The starting design was a 77-residue minibinder modelled against an acyl-ACP thioesterase-like C-terminal domain-containing protein from Sulfurimonas sp. Every structure and outcome described here was computed, and none was measured.

Target sequence: MDVNEKIDPITKGIYHKEFHVNRFDIDTYQHVNNIRYLQWMTESIPDDIADHYFMQSLNGRFINEAQQNDVMISCTNPLDEPGHFEHSIRSGNEGHFCAAARTIWKKKV

Starting binder sequence: QPYPSLAGLDVPINFPDTDAMTPAELEAYLAGLRALRRRAERARRAYERRPDDPRIKREYARTGFLVQLHAYTDPRR

Predicted complex (target, then binder):
């Protein structure tokens, strides 16, 4: 990716999972704890991939805040380069994107 | 610790392979973590003084997020 190029969120994923945003996910300022986005992206990767790889890097773009009682839809697709993935997190209730990312995973030895 | 939202920010993150590091490389990484914690503390204090300044808010949100991530990877934990 060129300098400062923004990551576009994918609209479809081979891998996807839904996550309910509950009170444990919200801090005192009504913001989702930012670490939850990483957890939601990681959980959408199938176990057989996650068992053999670890995340080496993440380039994340945060777009809109997740809201309490929303459902986050985490989508993931592999890219052409092995171990490279693209991700999106979107609101099931509102339809807008909350985050986009590209991750690089390294195979465990 | 409550942090401002990351919405509107790009945050690149690298997760180092600490198993592949020499002792000297690990010491350099840990020194970098200490520097990050000092940077995050400066950002927190700046945010307390001017919470509506978008550059200060961005720096606080970013450094706070990085500190959270590295807390799980600190080998001295």
């Amino acid at each position: 990716m060129d300098v400062n190029e923004k990551i576009d969120p994918i609209t479809k994923g081979i891998y996807h999972k839904e996550f309910h945003v509950n009170r444990f996910d919200i801090d005192t300022y009504q913001h989702v704890n930012n670490i939850r986005y990483l957890q939601w992206m990681t959980e959408s990767i199938p176990d057989d991939i996650a068992d053999h790889y670890f995340m080496q890097s993440l380039n994340g773009r945060f777009i809109n805040e997740a809201q309490q009682n929303d459902v986050m839809i985490s989508c993931t697709n592999p890219l052409d380069e092995p171990g490279h993935f693209e991700h999106s997190i979107r609101s099931g209730n509102e339809g807008h994107f909350c985050a986009a990312a590209r991750t690089i995973w390294k195979k465990k030895v | 610790q409550p942090y401002p939202s990351l919405a509107g920010l790009d945050v690149p993150i690298n997760f180092p392979d600490t198993d592949a590091m020499t002792p000297a490389e690990l010491e350099a990484y840990l020194a970098g973590l200490r520097a990050l914690r000092r940077r995050a503390e400066r950002a927190r204090r700046a945010y307390e003084r001017r919470p509506d300044d978008p550059r200060i808010k961005r720096e606080y949100a970013r450094t706070g997020f990085l500190v959270q991530l590295h807390a799980y990877t600190d080998p001295r934990r």

The binder laid a strand along the target's strand, with backbone hydrogen bonds from binder G8 and L9 to target F62, V11 to G60, I13 to L58, and F15 to Q56. Its N-terminal loop touched target Y29, N34, F62 and E65, and binder D17 formed a salt bridge with target K106. From the binder's second helix, F65 and L69 rested against the target helix carrying N34, I35 and L38. Each variant was made from the parent, meaning the best design up to that point.

## Positions 57 and 73

The first variant changed K to R at position 57 and T to V at position 73, both in the second helix, where neither residue had a stable contact with the target. The modelled interface improved, and this became the parent. V73 now lay against target M55, while R57 made no lasting contact. Replacing a hydroxyl with a methyl plausibly suited the nonpolar methionine, although the two changes were not separated.

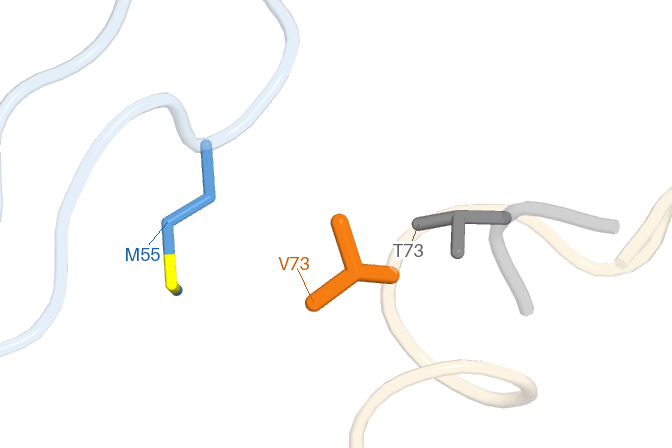
T to V at position 73 beside target M55, with the old binder overlaid on the new pose, the old side chain gray, the new one orange and target residues blue. Here and below, any dashes link polar atoms that lie close in one sampled model; the discussion ignores those that don't recur across predictions.

## Positions 12 and 14

Two strand residues changed: P to R at position 12, which had grazed target L58 and N59, and N to R at position 14, which had grazed Q56 and S57. The modelled interaction got stronger, and both changes were kept. R12 touched target V3 and hydrogen-bonded to its backbone, while R14 stayed peripheral. The longer reach at 12 may have helped, as may removing a proline from a strand, but neither change was tested alone.

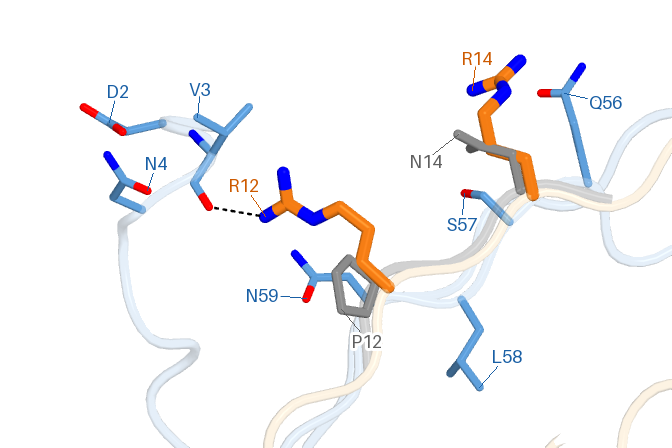
P to R at 12 and N to R at 14, with target D2 to N4 and Q56 to N59.

## Positions 12 and 17

This variant combined R to L at position 12, which had bonded to target V3, with D to L at position 17, a loop residue then lying against target F54. The modelled interface deteriorated sharply, so the parent stayed. L12 touched target V3 and N59 without the hydrogen bond, and L17 still met F54. Either lost polar side chain could have been responsible.

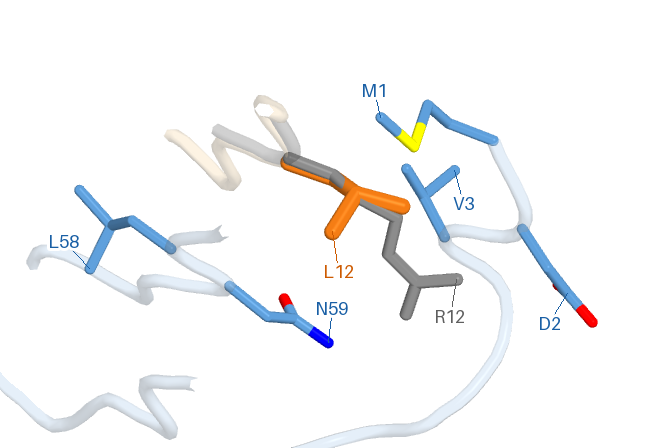
R to L at 12, with target V3, L58 and N59.

## Position 65

In the second helix, F to I at position 65 replaced a ring that contacted target N34, I35 and F62. The modelled interaction held level, and the change was not kept. I65 retained N34 and F62 but lost I35, suggesting that a smaller hydrophobic residue could do much of the same job.

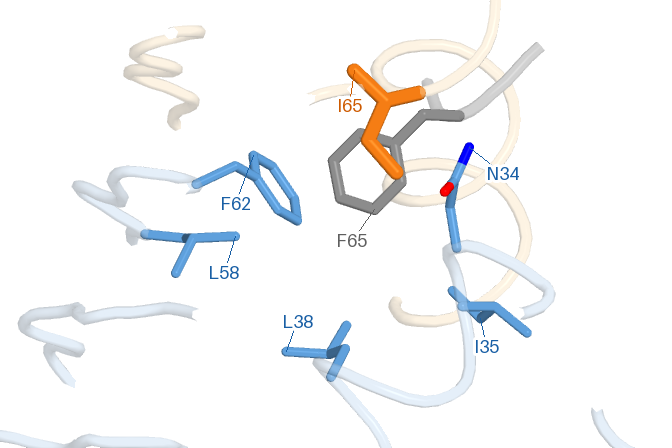
F to I at 65, with target N34, I35, L38 and F62.

## Positions 14 and 61

Next came R to Q at position 14, which had brushed target Q56 and S57, and A to I at position 61, a helix residue that had brushed target N34. Little changed in the modelled interface, and the parent remained. Q14 was as marginal as the arginine, and I61 found no stable partner, so neither seemed to add useful contact.

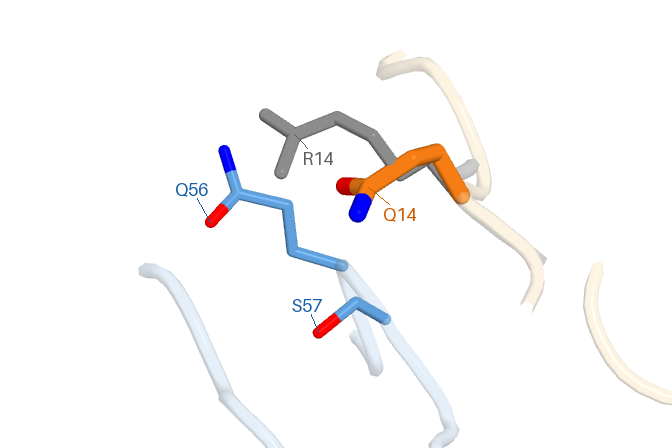
R to Q at 14, with target Q56 and S57.

## Position 16

Just past the strand, P to D at position 16 replaced a residue in faint contact with target F54. The modelled interaction got weaker, and the variant was dropped. D16 made the same faint contact, but binder Y72 lost a hydrogen bond to target T42, and binder L69 lost touch with target L58. Proline's rigidity may have helped hold the binder in place.

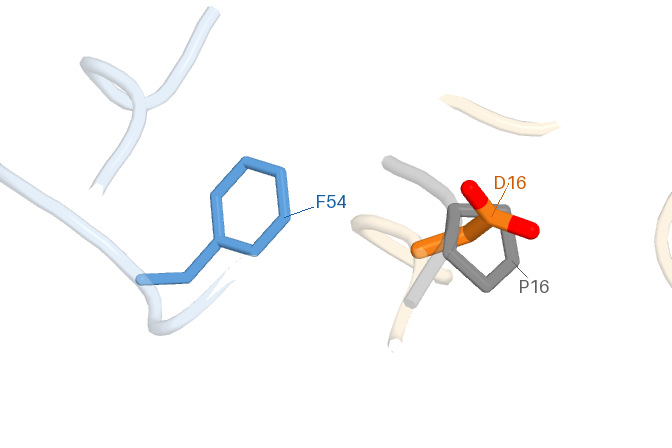
P to D at 16, with target F54.

## Positions 9 and 61

The changes were L to K at position 9, whose backbone paired with target F62, and A to K at position 61, which lightly touched target N34. A large deterioration of the modelled interface ruled the variant out. K9 kept the backbone pairing and K61 had no stable contact, so the contacts did not explain the loss or show which lysine mattered.

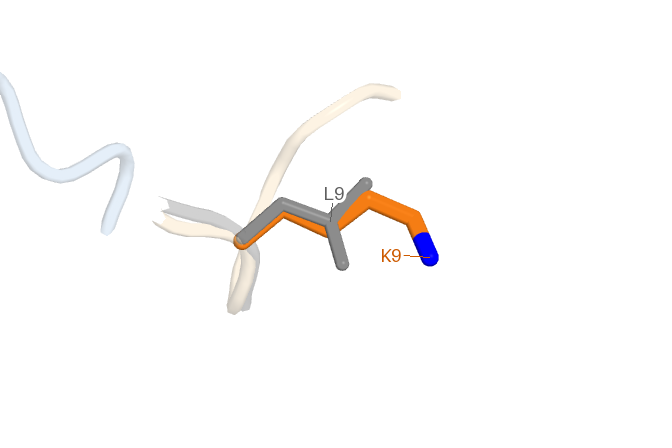
L to K at 9, with no target residue close enough to draw.

## Position 6

In the N-terminal loop, L to I at position 6 altered a residue that lay against target N34 and F62 and bonded to N34 through its backbone. The modelled interface improved, giving a new parent. I6 kept only the backbone bond, but binder S5 gained hydrogen bonds to target D27, and binder A7 met target E65. The branched side chain may have helped by reshaping the loop.

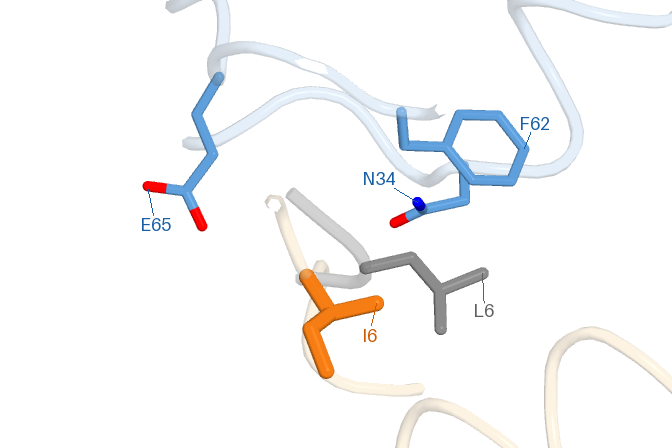
L to I at 6, with target N34, F62 and E65.

## Positions 6 and 72

This variant paired I to V at position 6, backbone-bonded to target N34, with Y to H at position 72, a helix residue that touched target Q39 and hydrogen-bonded to T42. The modelled interaction was essentially unchanged, and neither change was adopted. Both new residues preserved those contacts, probably because valine branches like isoleucine and histidine also offers a polar ring.

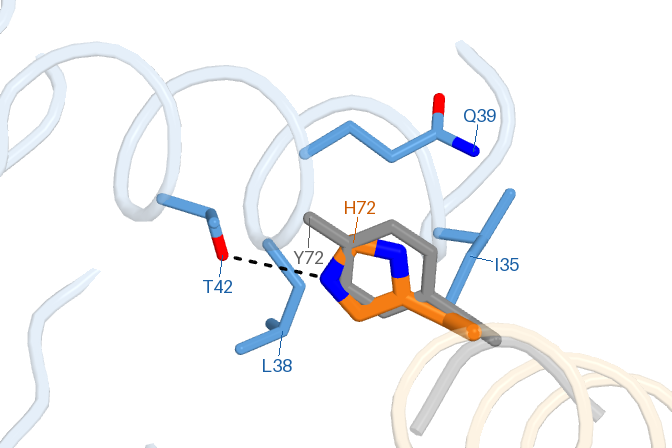
Y to H at 72, with target I35, L38, Q39 and T42.

## Positions 6 and 12

Here I to T at position 6, backbone-bonded to target N34, came with R to Y at position 12, which now rested against target N59. The modelled interaction got weaker, and the parent stood. T6 hydrogen-bonded to N34 and touched target F62, and Y12 met target V3 and N59. Binder S5, however, lost its bonds to target D27. A shifted loop may have outweighed the added contact, with either change a possible cause.

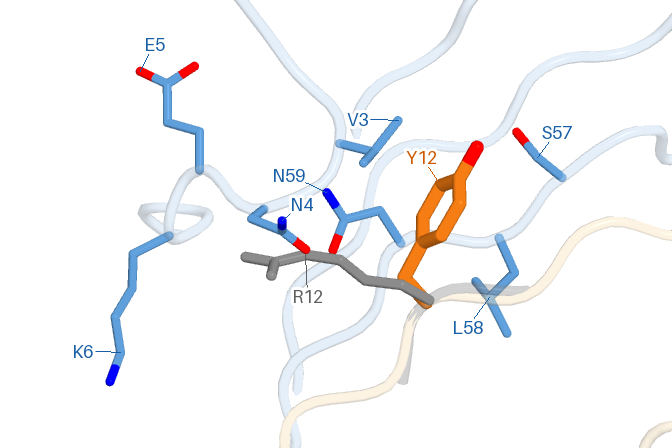
R to Y at 12, with target V3 to K6 and S57 to N59.

## Position 9

L to E at position 9 replaced a strand residue that now met target F62 with both backbone and side chain. The modelled interface neither improved nor deteriorated, so leucine stayed. E9 kept only the backbone pairing, while binder I6 picked up contact with F62. A hydrophobic side chain at 9 therefore seemed dispensable.

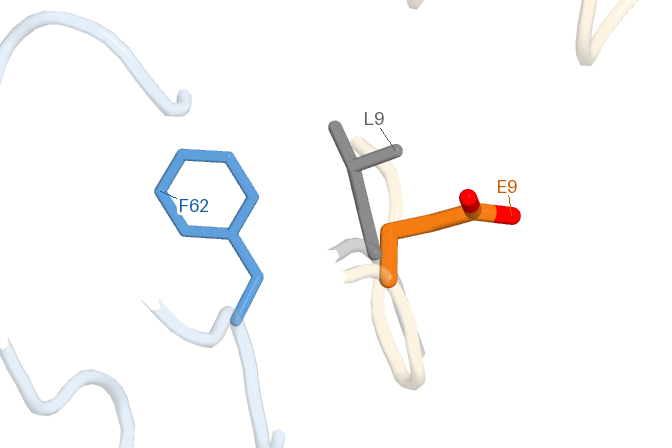
L to E at 9, with target F62.

## Position 7

A to Y at position 7 enlarged a loop residue lying against target N64 and E65. The modelled interaction stayed about as strong, and the parent was retained. Y7 also reached target I63, but binder S5 lost its bonds to target D27 as the loop's contacts rearranged. Gains and losses may have cancelled.

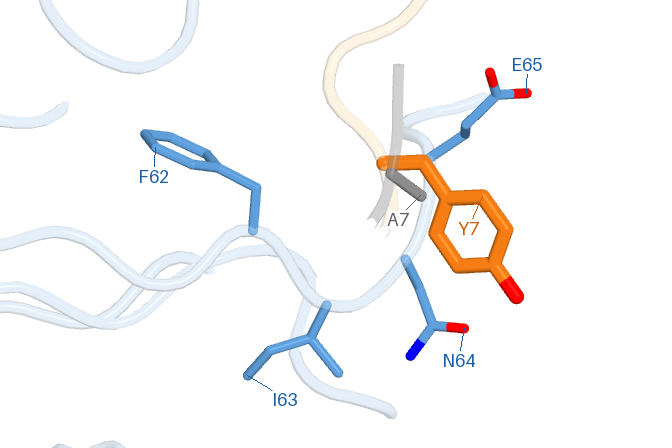
A to Y at 7, with target F62 to E65.

## Position 12

R to L at position 12, beside target N59, was now tried alone. It made no appreciable difference to the modelled interface and was not kept. L12 still touched N59. This pointed to D to L at position 17 as the likelier cause of the earlier large loss, though that parent differed and its R12 had a bond to target V3.

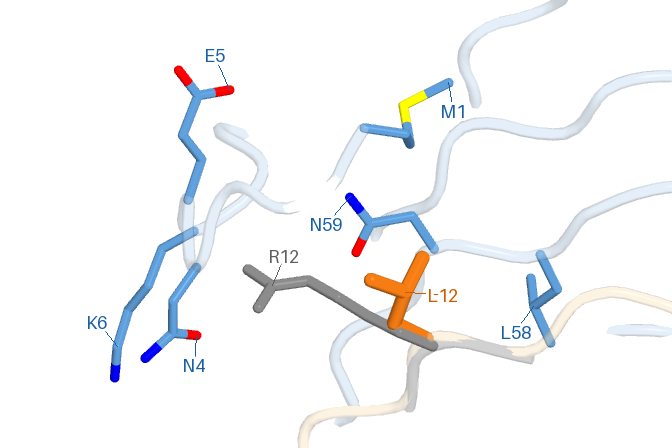
R to L at 12, with target N4 to K6, L58 and N59.

## Positions 9 and 57

L to P at position 9, paired with target F62, was combined with R to L at position 57, which by now touched target Y29. The modelled interface deteriorated, and the variant was set aside. L57 still met Y29, but P9 lost stable contact with the target. Proline has no backbone NH to donate, making broken strand pairing the likely cause.

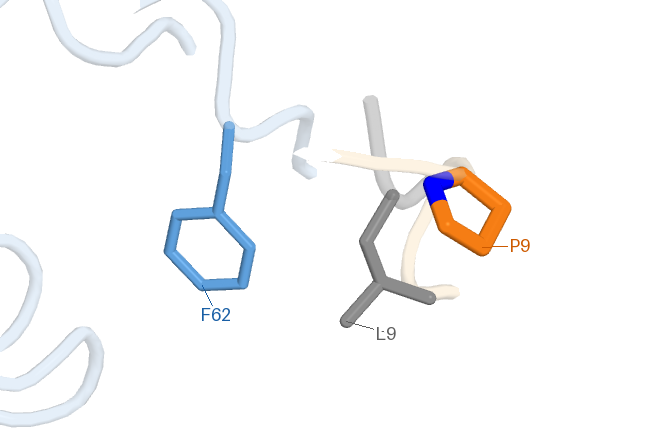
L to P at 9, with target F62.

## Position 15

At the strand's end, F to N at position 15 removed a ring lying across target M55, Q56 and S57. The modelled interaction got much weaker, so phenylalanine stayed. N15 kept the backbone pairing with Q56 and added a hydrogen bond to the M55 backbone, but no longer covered M55 or S57. That bond apparently could not replace a broad nonpolar surface.

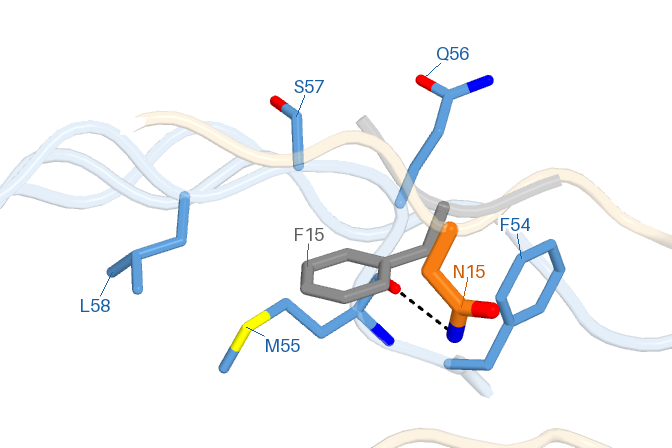
F to N at 15, with target F54 to L58.

## Position 13

I to E at position 13 changed a strand residue whose backbone paired with target L58. The modelled interaction got stronger, and the variant became the parent. E13 kept the pairing and showed no side-chain contact, while binder R12 regained its bond to the backbone of target V3. The benefit may have been indirect, since the glutamate's own contacts did not explain it.

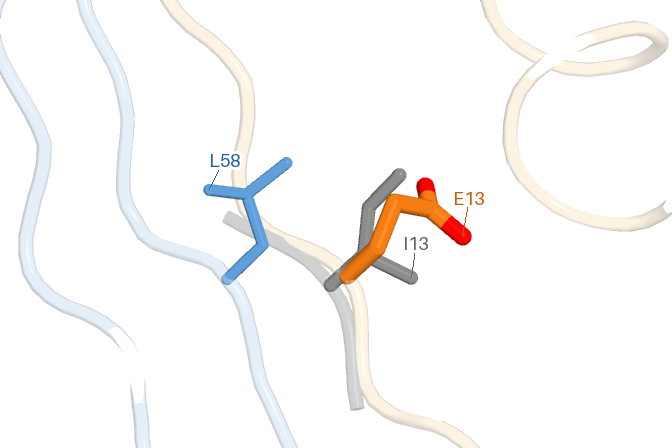
I to E at 13, with target L58.

## Positions 47 and 57

Y to W at position 47, in the first helix, came with R to L at position 57. The tyrosine had hydrogen-bonded to target Y29, and the arginine had rested against it. The modelled interface improved, and both changes were carried forward. W47 kept a hydrogen bond and also lay against Y29, L57 stayed in contact, and binder S5 gained contacts with target N33 and N34. A more hydrophobic setting for Y29 probably helped, though neither change was isolated.

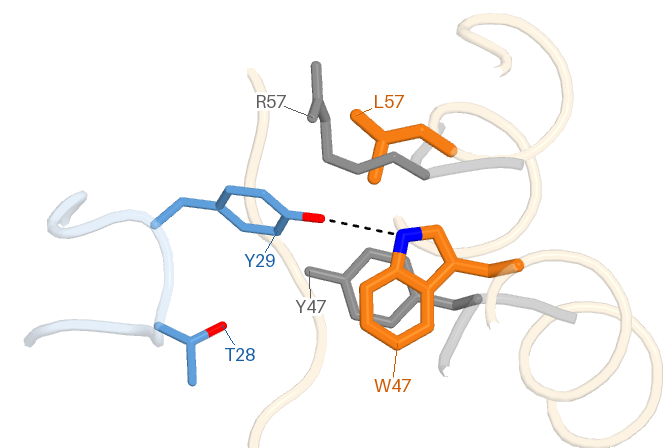
Y to W at 47 and R to L at 57, with target T28 and Y29.

## Positions 7 and 65

A to L at position 7, beside target N64 and backbone-bonded to E65, accompanied F to R at position 65, which contacted target N34, I35, L38 and F62. The modelled interface deteriorated greatly, and the parent was kept. L7 lost the backbone bond, and R65 retained only F62. Since tyrosine at 7 had been tolerated, a charge in the largely hydrophobic patch around 65 was the likelier cause, though it was not tested alone.

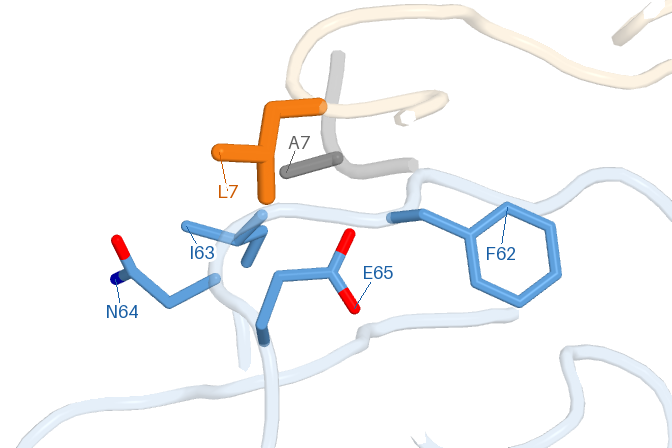
A to L at 7, with target F62 to E65.

## What the predictions favored

The best design overall came from the variant at positions 47 and 57. Its modelled interface was far better than the starting one and was predicted with confidence. It differed from the start by carrying I6, R12, E13, R14, W47, L57 and V73.

Final binder sequence: QPYPSIAGLDVRERFPDTDAMTPAELEAYLAGLRALRRRAERARRAWERRPDDPRILREYARTGFLVQLHAYVDPRR

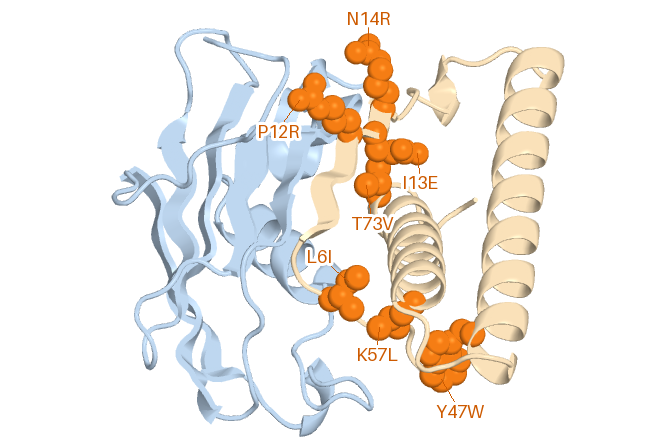
The final complex, with the target pale blue, the binder pale orange and side chains that differ from the start as orange spheres.

The predictions favored a binder strand pairing with the target from Q56 to F62, through binder positions 8, 9, 11, 13 and 15. Side chains could vary at 9, 12 and 14, and glutamate beat isoleucine at 13. Position 15 favored a large nonpolar ring over target M55 to S57.

Around that strand, the models favored a hydrophobic residue at 65 against target N34 and F62, and a hydrogen-bonding ring at 72 for target T42. W47 and L57 beside target Y29, and V73 beside target M55, all arrived in favorable pairs of changes. In the N-terminal loop, isoleucine or valine suited position 6.

The clearest things to avoid were a small polar residue at 15 and aspartate in place of P16. Evidence from paired changes also argued against proline at 9, leucine in place of D17, arginine at 65, lysines at 9 and 61 together, and T6 combined with Y12.